Researcher: What is the target, and what do we start from?

Modeller: The target is the flagellar protein FliJ from a Lachnospiraceae bacterium, possibly a single domain of it. FliJ is a soluble part of the machinery that exports flagellar proteins.

Researcher: These are the two starting sequences.
Target, FliJ: MGRFVYRLQSILNLKGKEESLAKMEFASCQQVLQRELTLLRGMEEQKTGYLEEGRRMREKSGSVMDILHNDADVSCMNGRIEEQTVAVKRAEEAVEEARKKLTLKMQERKMQEKLRERAFEAFLIEEKHKEAIESDERSSFTYGRRIVSGKT
Starting binder, a 92-residue minibinder: SGEKLQKQIEFLQILVKIANLVYKFLARKKSPKARAIAEELRAIIRNVGAPDAMEKGKKKAEEFKEILKKDGTPEEKEKLKKLIKELKELMA

Predicted complex (target, then binder):
Amino acid sequence: MGRFVYRLQSILNLKGKEESLAKMEFASCQQVLQRELTLLRGMEEQKTGYLEEGRRMREKSGSVMDILHNDADVSCMNGRIEEQTVAVKRAEEAVEEARKKLTLKMQERKMQEKLRERAFEAFLIEEKHKEAIESDERSSFTYGRRIVSGKT
Amino acid sequence: SGEKLQKQIEFLQILVKIANLVYKFLARKKSPKARAIAEELRAIIRNVGAPDAMEKGKKKAEEFKEILKKDGTPEEKEKLKKLIKELKELMA
Repeated sequence: MGRFVYRLQSILNLKGKEESLAKMEFASCQQVLQRELTLLRGMEEQKTGYLEEGRRMREKSGSVMDILHNDADVSCMNGRIEEQTVAVKRAEEAVEEARKKLTLKMQERKMQEKLRERAFEAFLIEEKHKEAIESDERSSFTYGRRIVSGKT
Repeated sequence: SGEKLQKQIEFLQILVKIANLVYKFLARKKSPKARAIAEELRAIIRNVGAPDAMEKGKKKAEEFKEILKKDGTPEEKEKLKKLIKELKELMA
């Protein structure tokens, strides 16, 4: 049995490398999204703290100016949260775009693998054909010699 | 006095509105200069009784106005113009 050499192996290797790069890009986008979510969560926790502080000030009859400063902190935190929410949405969009690209590259690599599978099947069919020809040639040679010997 | 306290309250309320306008701008456009203005406004808000607080607040509002000339929507520009006018009237 001869050795299988796939003529388009370099193309399959290229598609594999393209998929690997798309995986890395997807992972990078996921890391960015996680950072943005962590920032948003921190801001929401800080807002909760300001709201709790404001309730304590009102219960203890805190000064008007202190209550107003606390209300300003809540209002500004709402603004910061709105900004960060947009950043999260942009990161989510980047993840989705990278996911779609990865899916496409995976499909392209899988198609090239199927082509190699078909080439290997054709190779096996051809090797079986070659064995049949060699067997027939061996039998004809042996039969021919026996015929010559038998006429003596 | 009650008059001085009322002026401080009005000043604080104007600055909060300006700061929130800056954050709304930042939600749609990255600007290190605008972010710095927002942080300065927050610092001023926490010390509205300082002798130069109103002048500092006006200065930061004018700096944001310059940013909006380049990158602002008509709505943002009009809102800031009204807030600066209110601030100038309070300072008069």
Where on the target does the binder sit?

Modeller: On a helical surface running from Met65 to Arg90, with Tyr50 close by. Met65, Leu68, Ala72 and Cys76 give it a greasy stripe. Around that lie polar and charged groups: His69, Asp73, Ser75, Arg80, Glu83 and Arg90. The binder's helix 1 covers the stripe with Ile9, Val16 and Tyr23, while Asn20 hydrogen-bonds to Ser75. Its helix 2 adds salt bridges from Arg35 to Glu83 and from Arg46 to Asp73. All these structures are predicted, and whether a change strengthens, weakens or maintains binding is likewise decided by computation, not by experiment.

Researcher: The first step is I9M, on helix 1, where Ile9 of the binder rests against the target's Leu68. What happens?

Modeller: Predicted affinity holds level, so the reference keeps Ile9. Met9 still covers Leu68. One greasy side chain stands in for another, which probably explains the small effect.

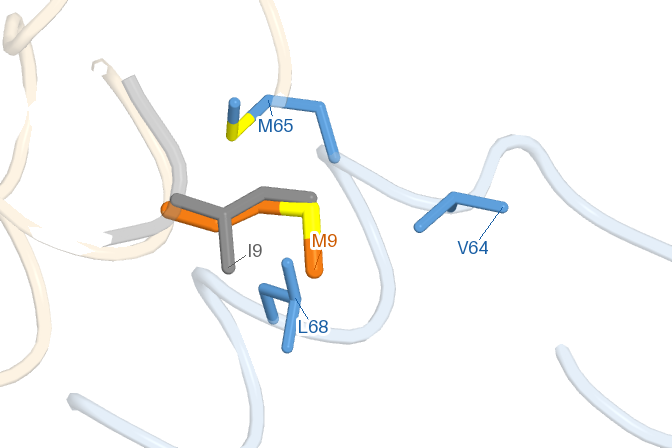
I9M in close-up, with the old side chain gray, the new one orange and the target's Val64, Met65 and Leu68 blue. The close-ups each come from a single predicted structure, whose polar contacts are dashed; the text counts only contacts that most of the models share.

Researcher: Next is Y23N, further along helix 1. Tyr23 lies against the target's Gly79 and Arg80.

Modeller: The modelled interface deteriorates badly, and Tyr23 stays. The model cannot place Asn23 reliably, so there are no new contacts to compare. A likely reason is that the small, polar Asn lacks the broad aromatic ring that covers this patch.

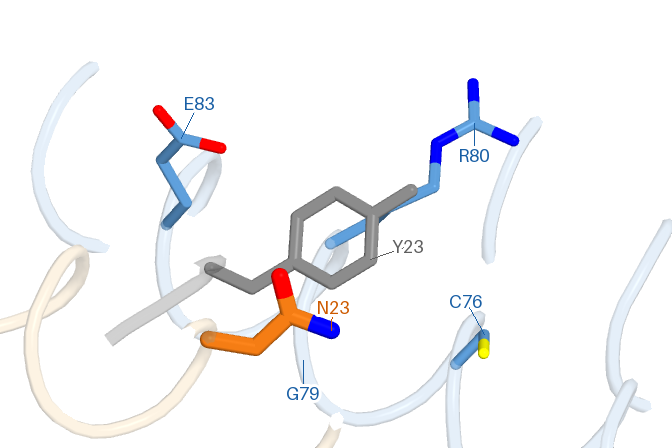
Y23N in close-up, with Cys76, Gly79, Arg80 and Glu83 of the target.

Researcher: Then L12F, also on helix 1. Leu12 makes only light contact with the target's Met65, Leu68, His69 and Ala72.

Modeller: It underperforms the reference in silico by a wide margin, so Leu12 remains. Phe12 has no dependable predicted position. Phe is greasy like Leu but bulkier, so lack of room is a reasonable inference.

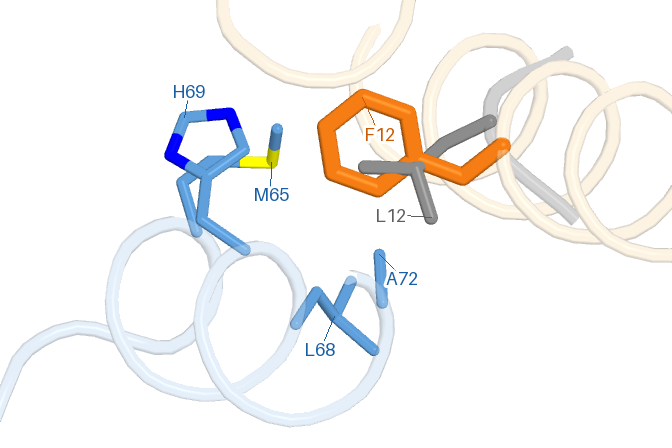
L12F in close-up, with Met65, Leu68, His69 and Ala72 of the target.

Researcher: The following step is E39D on helix 2, at a residue with no lasting contact to the target. Does it matter?

Modeller: Yes, the modelled interaction gets stronger, and E39D enters the reference. Asp39 has no steady target contact either. The charge is the same and the side chain is shorter, but nothing at the interface explains the gain.

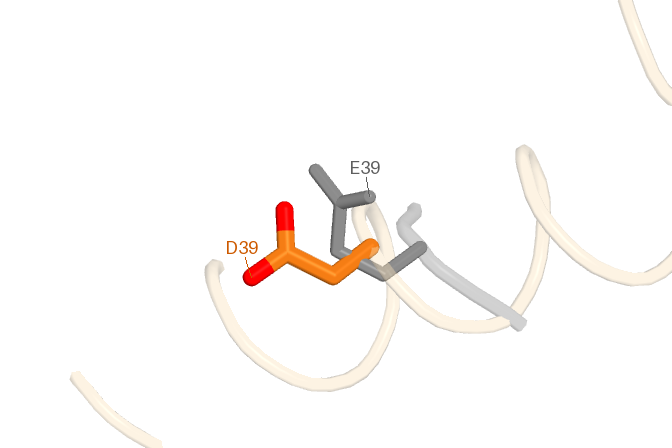
E39D in close-up, with no target residue near enough to be drawn.

Researcher: Now a pair, K24M/R35M. Lys24, on helix 1, brushes the target's Glu82; Arg35, on helix 2, forms a salt bridge with Glu83.

Modeller: Predicted affinity falls steeply, and both original residues stay. Met24 has no steady contact, and Met35 merely grazes Glu83. Both changes remove a positive charge facing an acidic residue, which plausibly accounts for the loss, but the pair cannot show how much each contributes.

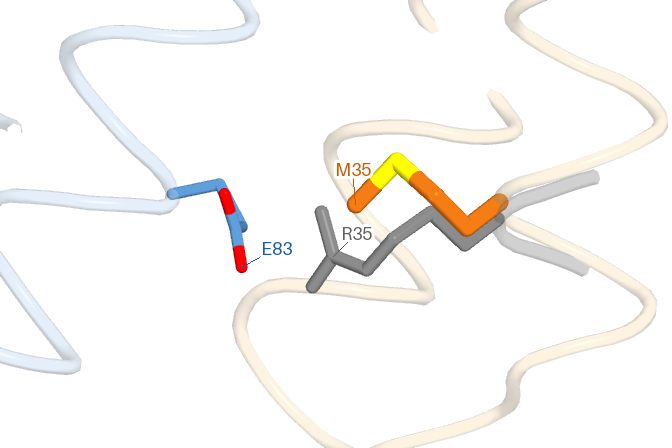
R35M, from the pair K24M/R35M, in close-up with Glu83 of the target.

Researcher: What about P74E, out on helix 4?

Modeller: It neither gains nor loses in the predictions, and Pro74 is kept. Neither Pro74 nor Glu74 has a steady contact with the target, so a small effect on binding is unsurprising.

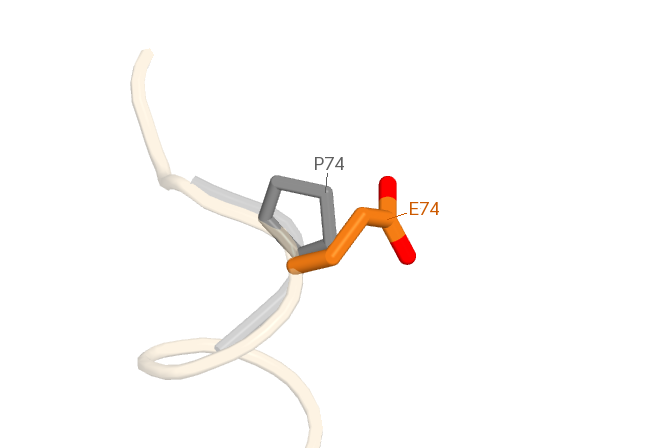
P74E in close-up, with no target residue near enough to be drawn.

Researcher: Another pair, L5Q/N20K, both on helix 1. Leu5 covers the target's Met65, and Asn20 hydrogen-bonds to Ser75.

Modeller: The modelled interface deteriorates severely, and neither change is kept. Gln5 loses the steady contact with Met65. Lys20 still lies against Ser75 but without the hydrogen bond, and the neighbouring Tyr23 lets go of Cys76. Losing a greasy contact and a polar one together may explain the drop, though the two effects cannot be separated.

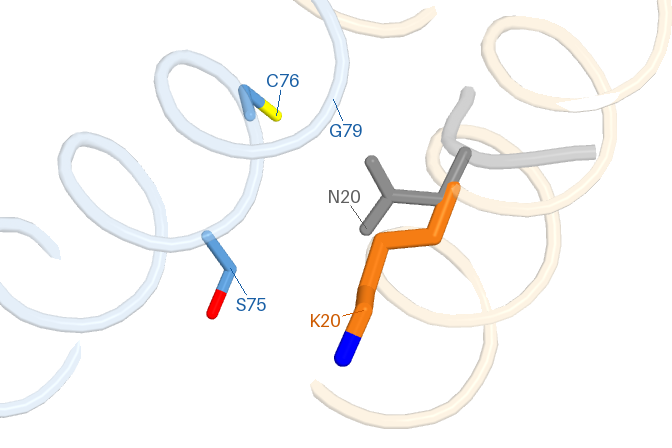
N20K, from the pair L5Q/N20K, in close-up with Ser75, Cys76 and Gly79 of the target.

Researcher: Next, V22I on helix 1, at a position that doesn't steadily touch the target.

Modeller: This one outperforms the reference in silico, so V22I joins E39D in it. Ile22 makes no steady target contact, just like Val22. The change adds a little greasy bulk, but the contacts leave the improvement unexplained.

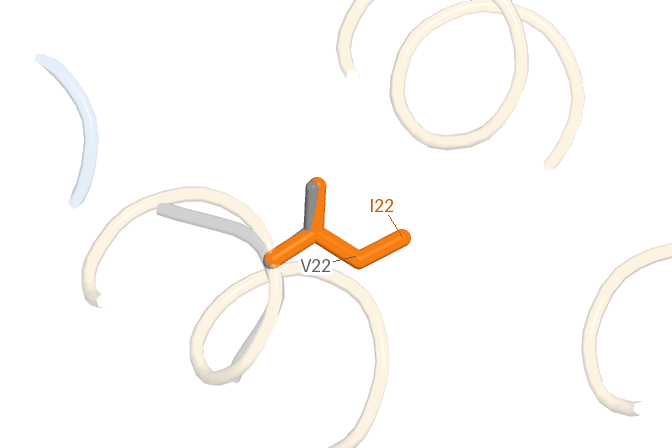
V22I in close-up, with no target residue near enough to be drawn.

Researcher: Then A27V, near the end of helix 1. Ala27 sits against the target's Glu83 and Val86, and its backbone hydrogen-bonds to Arg90.

Modeller: The modelled interaction gets weaker, and Ala27 stays. Val27 keeps all of those contacts, including the backbone hydrogen bond, and adds one to Glu82. More contact does not mean a better prediction here; the extra bulk may be crowding a tight spot.

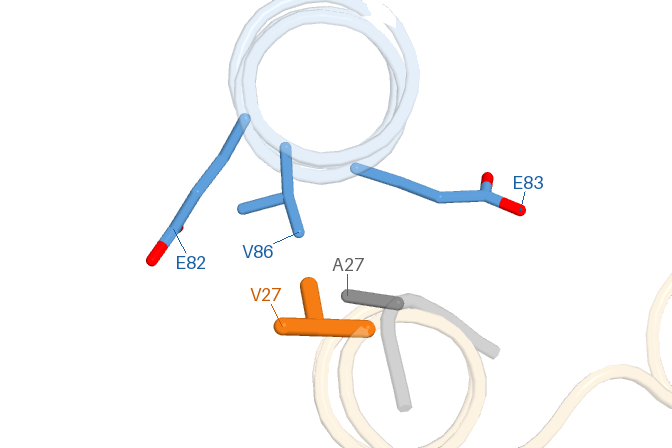
A27V in close-up, with Glu82, Glu83 and Val86 of the target.

Researcher: A pair again: L5A/R46K. Leu5 touches Met65 only lightly in the current reference, while Arg46, on helix 2, holds a salt bridge to the target's Asp73.

Modeller: Predicted affinity is essentially unchanged, and the reference keeps Leu5 and Arg46. Ala5 loses its touch on Met65, and Lys46 makes only slight contact with His69 and Asp73. Lys preserves the positive charge beside Asp73, which may be why the pair is tolerated. One change could still be masking the other.

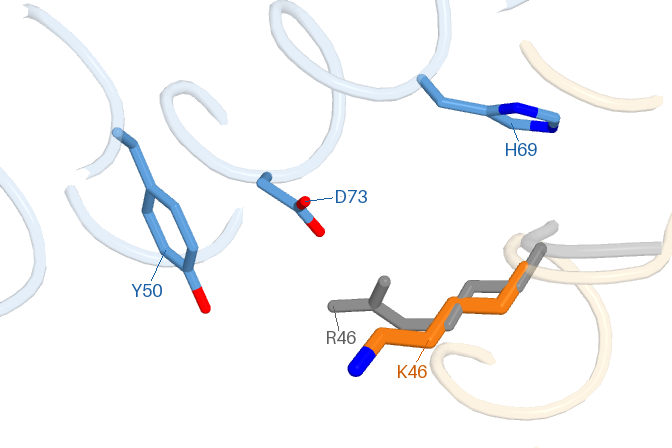
R46K, from the pair L5A/R46K, in close-up with Tyr50, His69 and Asp73 of the target.

Researcher: R28D reverses a charge at the end of helix 1, where Arg28 lightly touches the target's Arg90. Does that help?

Modeller: No real difference appears in the predictions, and Arg28 stays. Asp28 does form a salt bridge with Arg90, as opposite charges should. Why that brings no predicted gain is not clear from the contacts.

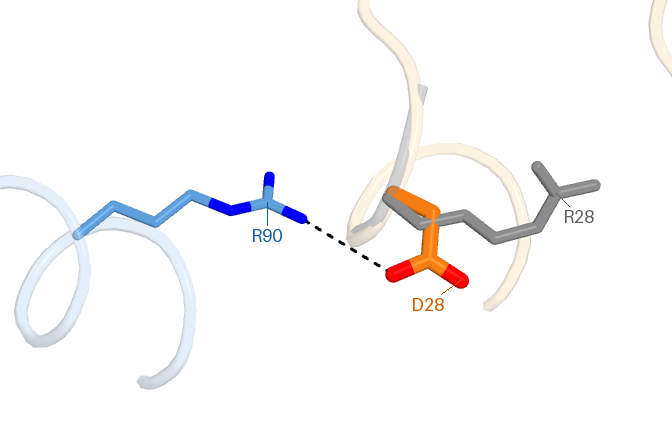
R28D in close-up, with Arg90 of the target.

Researcher: Back to Tyr23 with Y23F, which removes only the hydroxyl. In the current reference, Tyr23 covers the target's Cys76, Gly79 and Arg80.

Modeller: Predicted affinity drops sharply, and Tyr23 is retained. Phe23 covers the same three residues, and the binder's Arg42 even gains a hydrogen bond to the target's Tyr50. Since the ring is still there, the hydroxyl seems to matter, although no listed contact shows what it does.

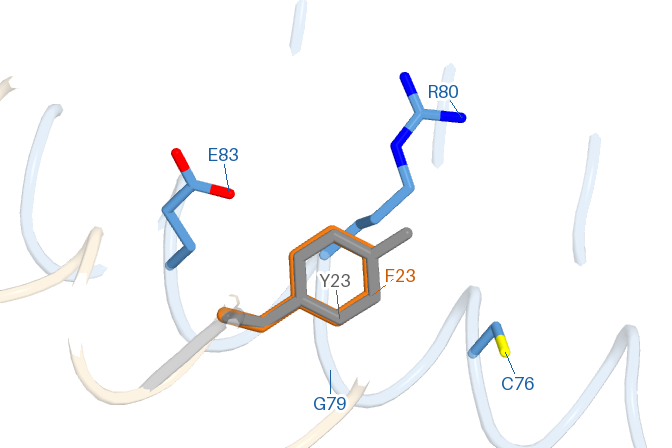
Y23F in close-up, with Cys76, Gly79, Arg80 and Glu83 of the target.

Researcher: And I9V, a slightly smaller side chain facing Leu68?

Modeller: The modelled interface holds steady, and Ile9 remains in the reference. Val9 still rests on Leu68. As with Met at this position, keeping a greasy side chain there seems to be enough.

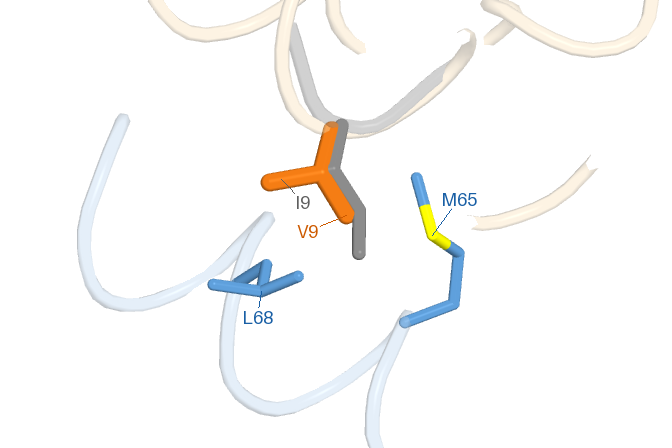
I9V in close-up, with Met65 and Leu68 of the target.

Researcher: Y23W puts a larger aromatic ring over Cys76, Gly79 and Arg80.

Modeller: It underperforms the reference in silico by a large margin, and Tyr23 stays again. Trp23 cannot be placed with confidence. Trp is aromatic but bulkier and lacks the tyrosine hydroxyl; either difference could be responsible.

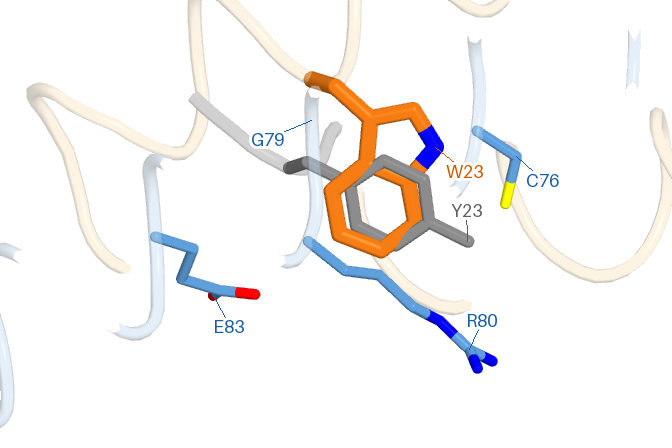
Y23W in close-up, with Cys76, Gly79, Arg80 and Glu83 of the target.

Researcher: Next, R35L/R42Y, both on helix 2. Arg35 pairs with the target's Glu83. Arg42 lies against Cys76, but close to Arg80, which has the same charge.

Modeller: The modelled interaction becomes far weaker, and both arginines stay. Neither new side chain gets a trustworthy position. R42Y removes a like-charge approach, but R35L gives up the charge that pairs with Glu83, which may outweigh it. The pair leaves that open.

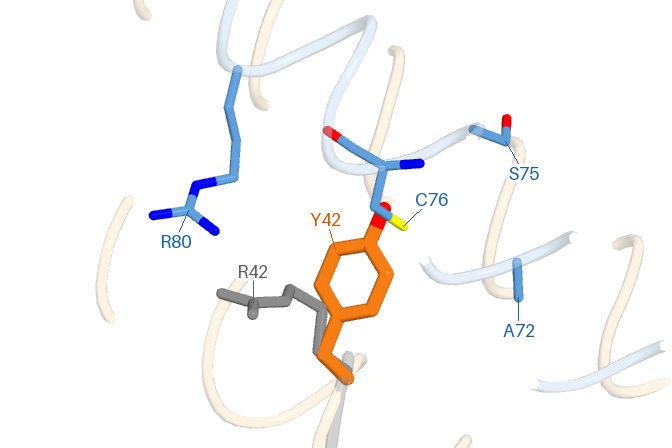
R42Y, from the pair R35L/R42Y, laid onto the earlier design's pose with Ala72, Ser75, Cys76 and Arg80 of the target.

Researcher: R35M/R46E alters both salt-bridging arginines on helix 2, the partners of the target's Glu83 and Asp73.

Modeller: Predicted affinity collapses, and neither change is carried forward. The model gives no reliable placement for Met35 or Glu46. Met cannot pair with Glu83, and Glu46 would set a negative charge against Asp73, so lost and reversed charge is the likely cause. The share of each is unknown.

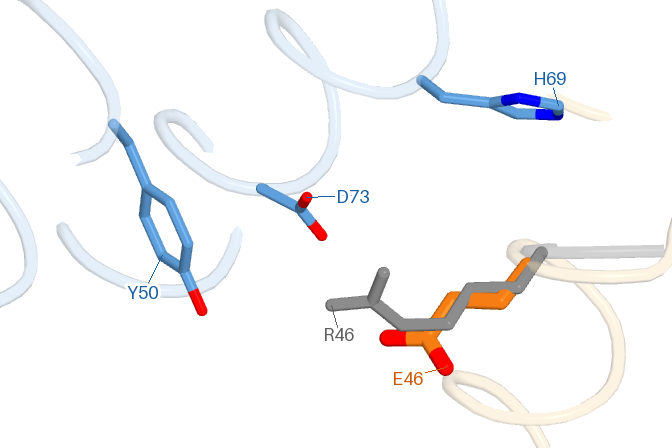
R46E, from the pair R35M/R46E, laid onto the earlier design's pose with Tyr50, His69 and Asp73 of the target.

Researcher: Now A19V/S31N. Ala19, on helix 1, only skims the target's Cys76; Ser31, in a loop, has no steady contact.

Modeller: The modelled interface improves, and both changes enter the reference. Val19 settles firmly against Cys76, while Asn31 still has no steady contact. Arg35 now comes close to the like-charged Arg80, and Arg42 no longer does. The larger greasy side chain at 19 may explain the gain, but S31N is not tested separately.

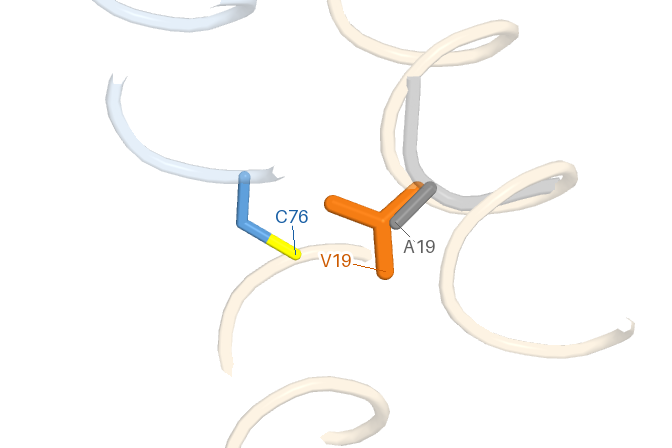
A19V, from the pair A19V/S31N, in close-up with Cys76 of the target.

Researcher: Which design leads overall, and how does it compare with the start?

Modeller: The latest reference leads. It carries E39D, V22I and A19V/S31N, and its predicted affinity is far above that of the starting design.
Final binder: SGEKLQKQIEFLQILVKIVNLIYKFLARKKNPKARAIADELRAIIRNVGAPDAMEKGKKKAEEFKEILKKDGTPEEKEKLKKLIKELKELMA

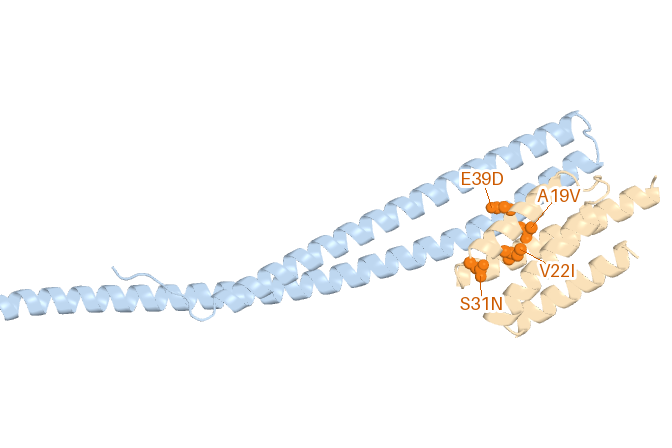
The whole final complex, with the target pale blue, the binder pale orange and the side chains that differ from the start as orange spheres.

Researcher: So what does this target want from a binder?

Modeller: The predictions favor a greasy face on helix 1 along Met65, Leu68, Ala72 and Cys76. Position 9 accepts Ile, Met or Val. Position 12 favors Leu over the bulkier Phe. Val19 looks useful against Cys76, with the doubt that it arrives alongside S31N. Position 27, by Glu83 and Val86, favors a small Ala.

Position 23 is the most demanding: Tyr is favored over Asn, Phe and Trp, so both the ring and its hydroxyl seem to count. Asn20, with its hydrogen bond to Ser75, is worth keeping, though Lys there is tried only together with L5Q.

On helix 2, the predictions favor positive charge facing the target's acids: Arg35 for Glu83, and Arg46 for Asp73. Every design without Arg35 does far worse, but always with a second change present. Lys46 is tolerated alongside L5A, whereas Glu46 appears only in a pair that fails badly in the predictions.

What to avoid, then, is uncharged side chains facing Glu83, negative charge facing Asp73, and extra bulk at 12 or 27. Two cautions remain. A new contact is no guarantee of a gain, as A27V and R28D show. And E39D and V22I improve the predictions without touching the target, for reasons the contacts do not reveal.